The target is an ArsC family protein from Bacillaceae.

Target sequence: MIQLYTFSSCTSCRKARDILNEHQIPFKEKNMSIDPLTREELLHILTYTTNGTSEITSKRSQDVKNLSVELDDLSLNEWIELAVQHPGILRRPLLVADEQLIVGFNKEEYAGFVKKYKLRHEKEDLTPVACS

Starting binder sequence: DDERNARELVRRAMVLYKQMKKDPPSKEETLEFPLGNVRVILTAYDGRFTLTIYFGGREYIIPLN

Predicted structure:
Amino acid sequence: MIQLYTFSSCTSCRKARDILNEHQIPFKEKNMSIDPLTREELLHILTYTTNGTSEITSKRSQDVKNLSVELDDLSLNEWIELAVQHPGILRRPLLVADEQLIVGFNKEEYAGFVKKYKLRHEKEDLTPVACS
Amino acid sequence: DDERNARELVRRAMVLYKQMKKDPPSKEETLEFPLGNVRVILTAYDGRFTLTIYFGGREYIIPLN
């Protein structure tokens, strides 16, 4: 299952959604600004990261600076609590697929994901009965 | 290959282990790390952390602390 995590009023999120829809790639979408992520969802996303919480934290945003918290010193529990209470600290969009995470929007990364997805699912498109 | 994927998943698990051990969960938590045909599972319980690796049809259980 492909999951796209977005924010309201987010141009990069719109671009990500548009590319997926253009190529008819099925996905579920969750707007993190309206629907805060749960601990379970945050832990799941983190298992895809190479560098842990820092990879999905928007460290240079005004939201992070306004919190006056040293994010690199936080325990995982503390970071999760902040992310639930202050979704603005999260990078967006977040694209979570079976084996990869794409953080933010980059046209080349999304084009690569689309190509990989189509190669992996090429057999489904050729199944005659399912298409009718 | 599977060996390279296992090393990468262990590396990811070790990053999260470092962050979790600062304030270990009192309840059991299980994190599965997805990559290819390899499964790596980080389990945290009662201040103890265990890494389970499923590789080559075998199971390896490694205490971290």
């Amino acid at each position: 299952m492909i999951q796209l995590y977005t924010f309201s009023s987010c141009t990069s999120c719109r671009k990500a959604r548009d590319i997926l829809n253009e190529h008819q790639i099925p996905f579920k979408e969750k707007n993190m600004s309206i629907d805060p992520l749960t601990r379970e969802e945050l832990l799941h996303i983190l298992t895809y990261t190479t560098n842990g919480t820092s990879e999905i934290t928007s460290k240079r945003s005004q939201d992070v600076k306004n919190l006056s918290v040293e994010l690199d010193d936080l325990s995982l529990n503390e970071w999760i609590e902040l992310a639930v209470q202050h979704p603005g600290i999260l990078r967006r969009p977040l694209l979570v697929a079976d084996e990869q995470l794409i953080v933010g929007f980059n046209k080349e990364e999304y084009a690569g994901f689309v190509k990989k997805y189509k190669l992996r699912h090429e057999k489904e498109d050729l199944t005659p009965v399912a298409c009718s | 290959d599977d060996e390279r994927n296992a090393r990468e998943l262990v590396r990811r698990a070790m990053v999260l282990y470092k962050q979790m051990k600062k304030d270990p969960p009192s309840k059991e938590e299980t994190l599965e790390f997805p990559l290819g045909n390899v499964r790596v599972i980080l389990t945290a319980y009662d201040g103890r952390f265990t890494l389970t690796i499923y590789f080559g049809g075998r199971e390896y259980i490694i205490p971290l602390n």

All structures and effects described here come from computational prediction, not measurement, and real binding may differ.

Predicted affinity following Q19K+E29Y is lower than for the parent, the best design so far, which stays in place. In the binder's first helix, Q19 hydrogen bonds to target T53; K19 bonds instead to the backbone of target L71 and L74. On the first strand, Y29 trades the salt bridge with target R39 for a hydrogen bond and reaches target L43. Binder D23 also loses its hydrogen bonds to target N77. These losses may outweigh the new contacts.

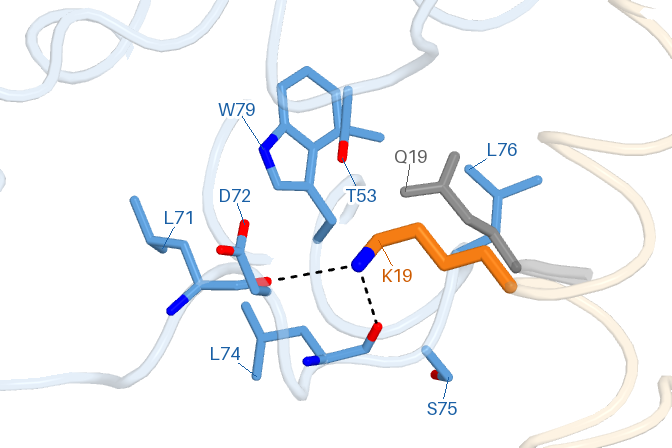
Q19K near target T53, L71, L74 and L76, with the old side chain gray, the new one orange and target residues blue. The close-ups each come from a single predicted structure, whose polar contacts are dashed; only those that persist from model to model count as bonds in the text.

The computed verdict on E8V+R12V+L31M is strongly detrimental, and no reliable binding pose emerges. In the parent, helix residues E8 and R12 lie by target T50 and T49, the former only grazing, while strand residue L31 rests against target L43 and T47. Valine is short and a poor helix former, so two of them might weaken the helix, though L31M could also be responsible.

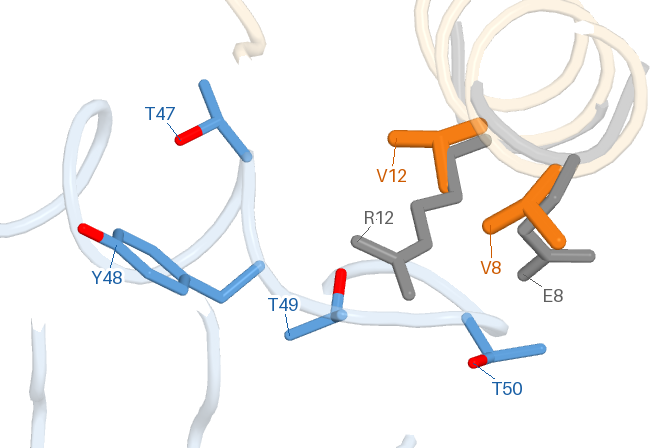
R12V and E8V, overlaid on the parent's pose, beside target T47 to T50.

Under Q19K+T43S, interaction with the target is expected to be disfavoured. K19 again gives up the T53 hydrogen bond, this time bonding to the backbone of target D72 and L74. Binder position 43, on the second strand, has no lasting target contact as either residue. Serine favours strands less than threonine does, a possible cost that the contacts cannot show.

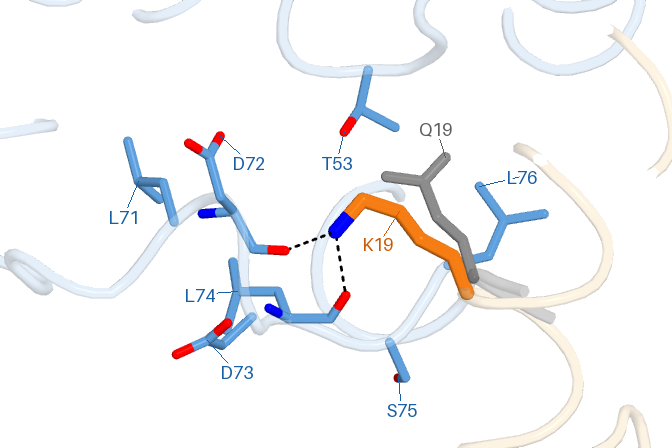
Q19K with target T53, D72, L74 and L76.

The R4E+Q19K+S26D mutant is predicted to keep roughly the parent's affinity and is not adopted. Binder positions 4, in the helix, and 26, in the following loop, stay clear of the target. K19 swaps the T53 hydrogen bond for one to the target's L74 backbone and adds contact with S75. This may be an even exchange, or the distant mutations may offset it.

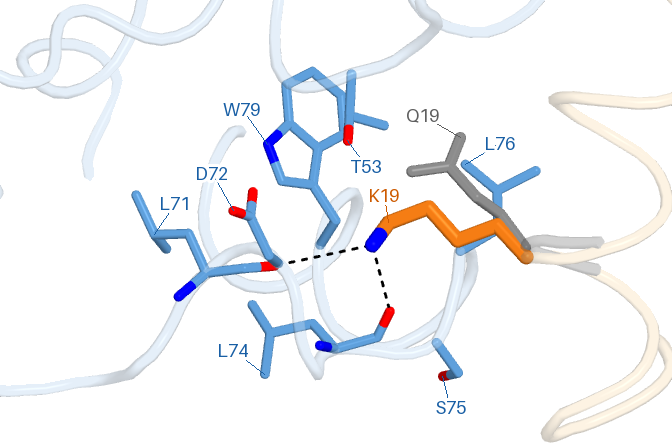
Q19K among target T53, L74, S75 and L76.

If Q19K+E29I is made, binding is likely to be poorer. K19 makes the same contacts as in the previous mutant, but I29 only brushes target R39, where E29 forms a salt bridge. Isoleucine can neither pair with the charge nor accept a hydrogen bond, which plausibly explains the drop.

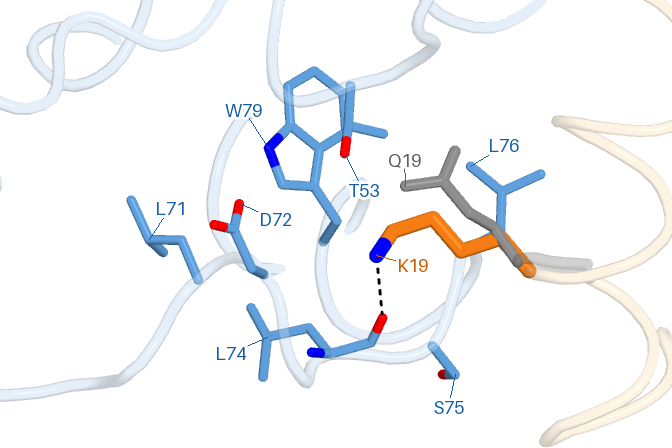
Q19K beside target T53 and L74 to L76.

Modelled affinity following Q19K+E29Y+G56R comes out lower. Binder position 56 sits in a loop and has no stable target contact before or after. K19 bonds to the backbone of target L71 and L74, and Y29 replaces the R39 salt bridge with a hydrogen bond while leaning on R39 and L43. As in the first mutant, binder D23 lets go of target N77, so that loss may be part of the cost.

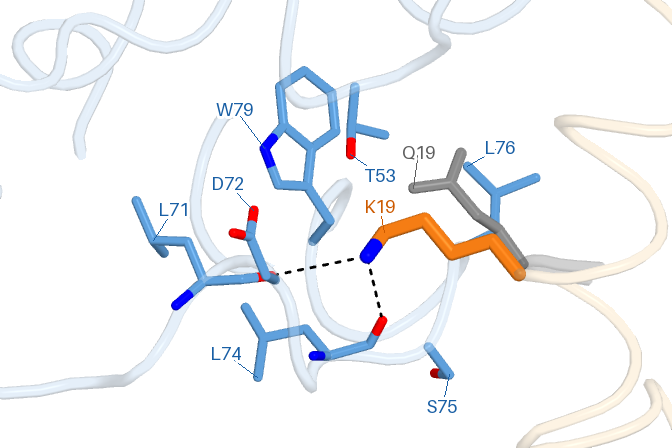
Q19K with target T53, L71, L74 and L76.

For Q19K+P34R, the predicted verdict is beneficial, and this mutant becomes the parent. In place of the T53 hydrogen bond, K19 bonds to the backbone of target L71, D72 and L74, a fitting use of an ammonium group among carbonyl oxygens. Binder K22 gains a bond to the target's D73 backbone. R34 gives up the proline's contact with target Y48, but removing proline may let the first strand settle better. Since Q19K has not helped in other combinations, P34R probably contributes, although it is never tested alone.

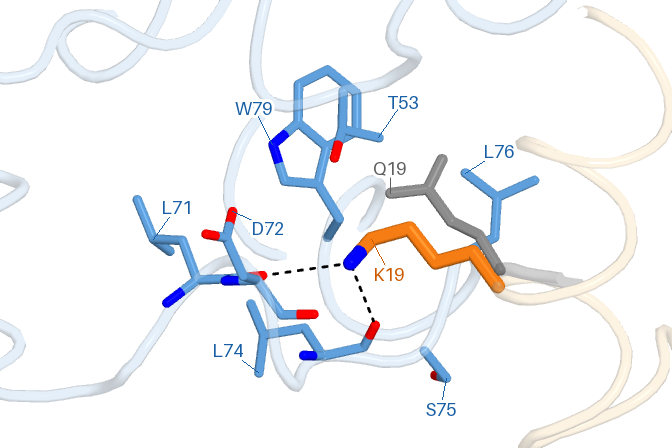
Q19K alongside target T53, L71, D72 and L74.

Under R11W+E29D+F33P, the modelled interaction is heavily disfavoured, with no dependable placement of the binder. The parent's helix residue R11 hydrogen bonds to the backbone of target T50, E29 pairs with target R39, and strand residue F33 lies against target T47. Tryptophan lacks arginine's flexible reach, aspartate shortens the acid, and proline removes a backbone NH from the strand. Any of these could undo the interface.

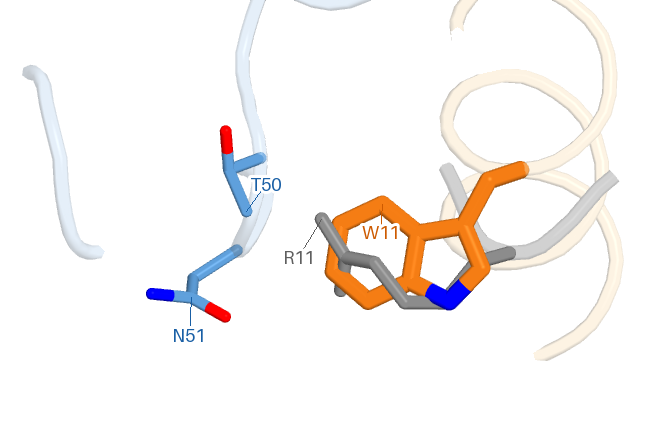
R11W near target T50 and N51.

The K22R+E32H mutant should retain about the parent's affinity, according to the prediction, and the parent stays. At the end of the helix, R22 preserves the bond to the target's D73 backbone but loses contact with S75. Strand position 32, formerly just grazing target T47, now bonds to it through its own backbone. Binder L35 gains contact with target E99, while R11 and K19 loosen against T50 and L74. The gains and losses appear to cancel.

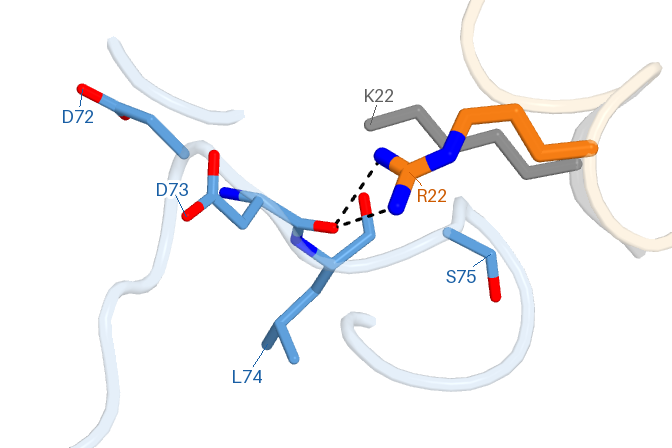
K22R next to target D72 to S75.

With R12T+K22L, binding is likely to be much poorer. T12 gains a hydrogen bond to the backbone of target T49, a region R12 only skims. L22 still touches target S75, but its hydrocarbon side chain cannot bond to the D73 backbone. Binder R11 also loses close contact with T50, and E29 shifts its packing from R39 to L43. The missing donor at 22 and a β-branched residue in the helix are both plausible causes.

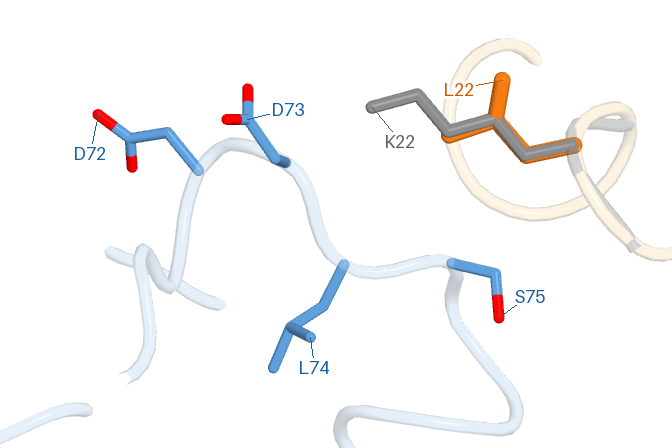
K22L next to target D72 to S75.

Computed affinity following K22R+D23E is lower. R22 bonds to the backbone of target D72 rather than D73 and stays against S75. In the loop after the helix, D23 holds target N77 through both backbone and side chain. The longer E23 loses these bonds, finds S75 instead and brings its negative charge close to target E78. Since K22R is tolerated alongside E32H, D23E is the likelier culprit.

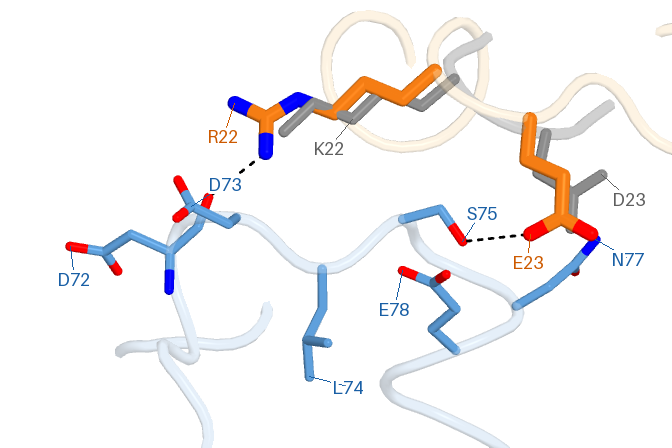
K22R and D23E with target D72, S75, N77 and E78.

The prediction for K19Y+K22F is strongly detrimental. Y19 lies against target L46, G52, T53 and L76 and bonds to the T53 backbone, but the lysine's bonds to L71, D72 and L74 disappear, as does the main-chain bond with L76. F22 has no lasting target contact. Binder D23 gains a bond to target S75, evidently too little to compensate. Aromatic rings seem poor substitutes for flexible, charged donors along this loop.

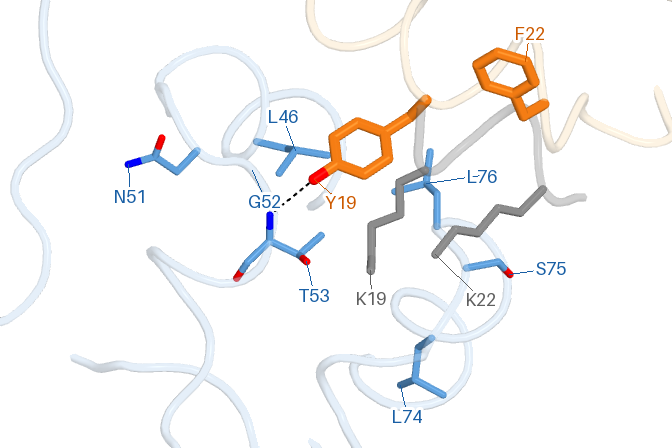
K19Y and K22F near target L46, G52, T53, S75 and L76.

Under D23H+F33Y, interaction with the target is predicted to be sharply disfavoured. H23 keeps the main-chain bond to target N77 but loses the aspartate's side-chain bond and snug fit. Y33 rests against target T47 as F33 does, with no partner evident for its hydroxyl. Binder R11 and E29 also sit less closely against T50 and R39. The weaker hold on N77 may matter, but a cost from the tyrosine cannot be excluded.

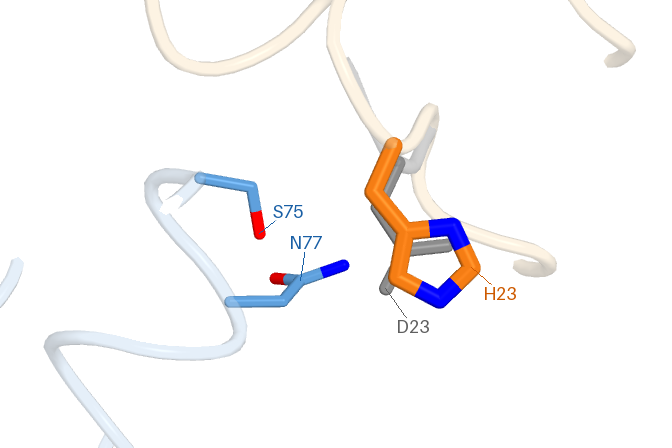
D23H beside target S75 and N77.

The K22R+E29K+F33Y mutant is expected to lose much of its affinity, and its position on the target is uncertain. E29K puts a positive charge where the parent pairs with target R39, making repulsion a reasonable suspect. K22R, facing target D73, has been tolerated once, whereas F33Y, facing target T47, now appears in a second severe loss.

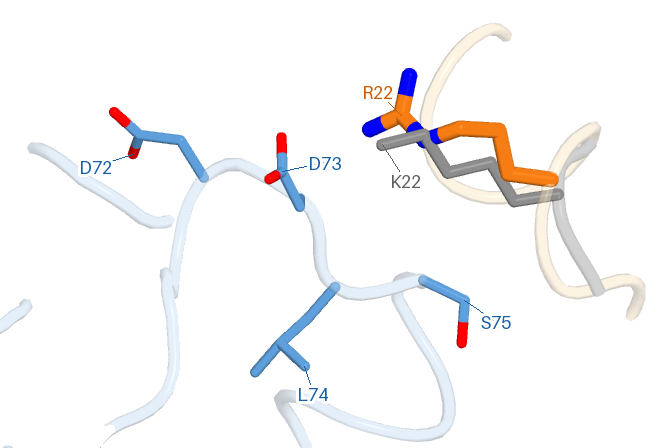
K22R, overlaid on the parent's pose, near target D72 to S75.

If K19E+D23N+L35Q is made, binding is likely to be far poorer. E19 hydrogen bonds to target T53, but a carboxylate cannot donate to the carbonyls that K19 engages. N23 leaves target N77 for L74 and S75, and strand residue Q35 loses the leucine's faint contact with target E99. The binder shifts: R12 and L16 move against target T47, while R11 and K22 lose their bonds to T50 and D73. Disturbing positions 19 and 23 together may release the end of the helix.

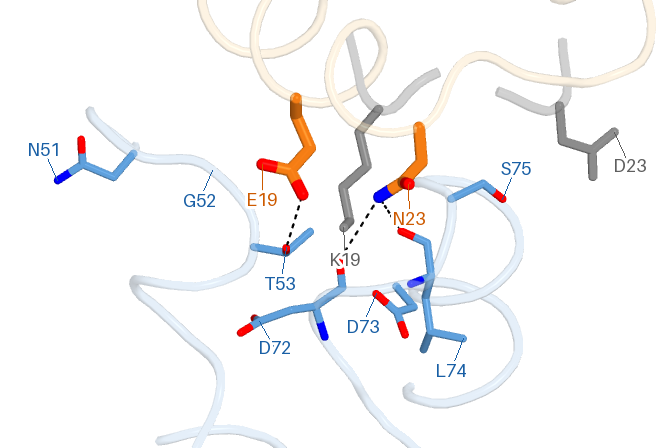
K19E and D23N with target T53, D72, L74 and S75.

Predicted affinity following R12V+K19F+F33E is far lower, and no trustworthy complex forms. F19 has no side-chain donor for the carbonyls of target L71, D72 and L74. E33 places a charge where a ring meets target T47, and V12 again puts a β-branched residue in the helix, near target T49. Each is a plausible liability, but their effects cannot be separated.

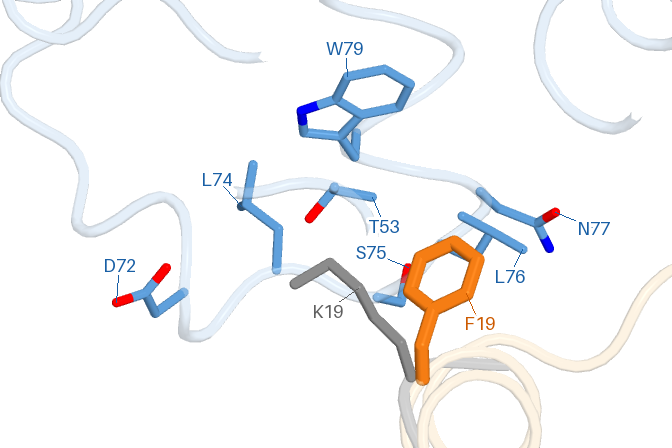
K19F, overlaid on the parent's pose, near target T53, D72, L74 and L76.

The modelled verdict on S26D+E29Y+F55V is beneficial, and the mutant is carried forward. Y29 gives up the salt bridge but lies against target R39, L43 and L76 and hydrogen bonds to the N77 backbone, using both ring and hydroxyl. Binder D23 gains bonds to S75 and the N77 backbone, and K27 reaches N77, while R11 and K19 lose some packing. Neither D26 nor V55, on the third strand, holds a target contact. Unlike in the earlier E29Y mutants, D23 stays engaged with N77, which may explain the different outcome, though the companion mutations could contribute.

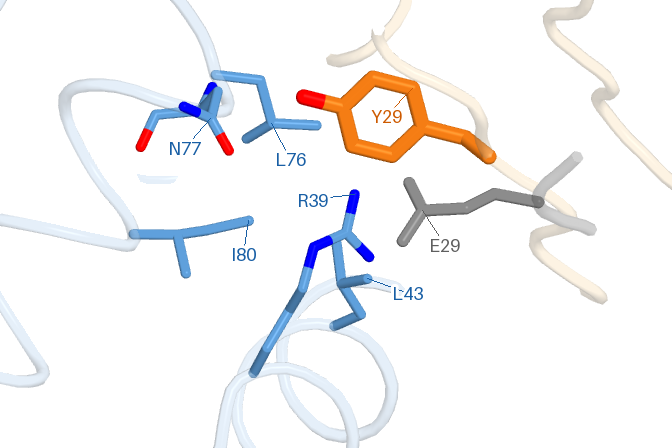
E29Y among target R39, L43, L76, N77 and I80.

This mutant is the best overall. It carries Q19K+S26D+E29Y+P34R+F55V, has a confidently modelled interface and is predicted to bind far better than the starting design.

Final binder sequence: DDERNARELVRRAMVLYKKMKKDPPDKEYTLEFRLGNVRVILTAYDGRFTLTIYVGGREYIIPLN

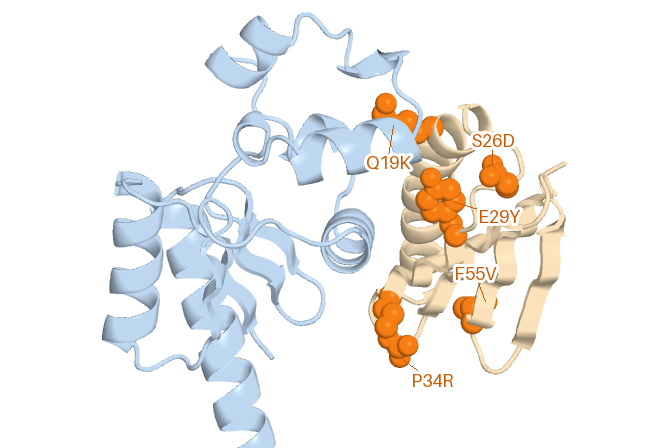
The final complex, with the target pale blue, the binder pale orange and side chains that differ from the start as orange spheres.

The predictions favour a binder that supplies hydrogen bonds to the target's L71 to N77 stretch and nonpolar contact to L43, L46, T47 and L76. Binder positions 19 and 22 suit long, flexible donors that reach backbone carbonyls, lysine at both in the best design. Position 23 suits a short aspartate against target S75 and N77. Position 29 needs a partner for target R39: glutamate for a salt bridge, or tyrosine lying across R39, L43 and L76, apparently provided that D23 keeps hold of N77. Binder L16, M20, L31 and F33 supply the nonpolar surface, R11 bonds to the target's T50 backbone, and proline at 34 is dispensable.

The predictions argue against aromatic or acidic residues at binder position 19, nonpolar ones at 22, replacing D23, isoleucine, lysine or aspartate at 29, β-branched residues at 12, and replacing F33. Every one of these is seen only in combination with other mutations, so each warning remains an inference.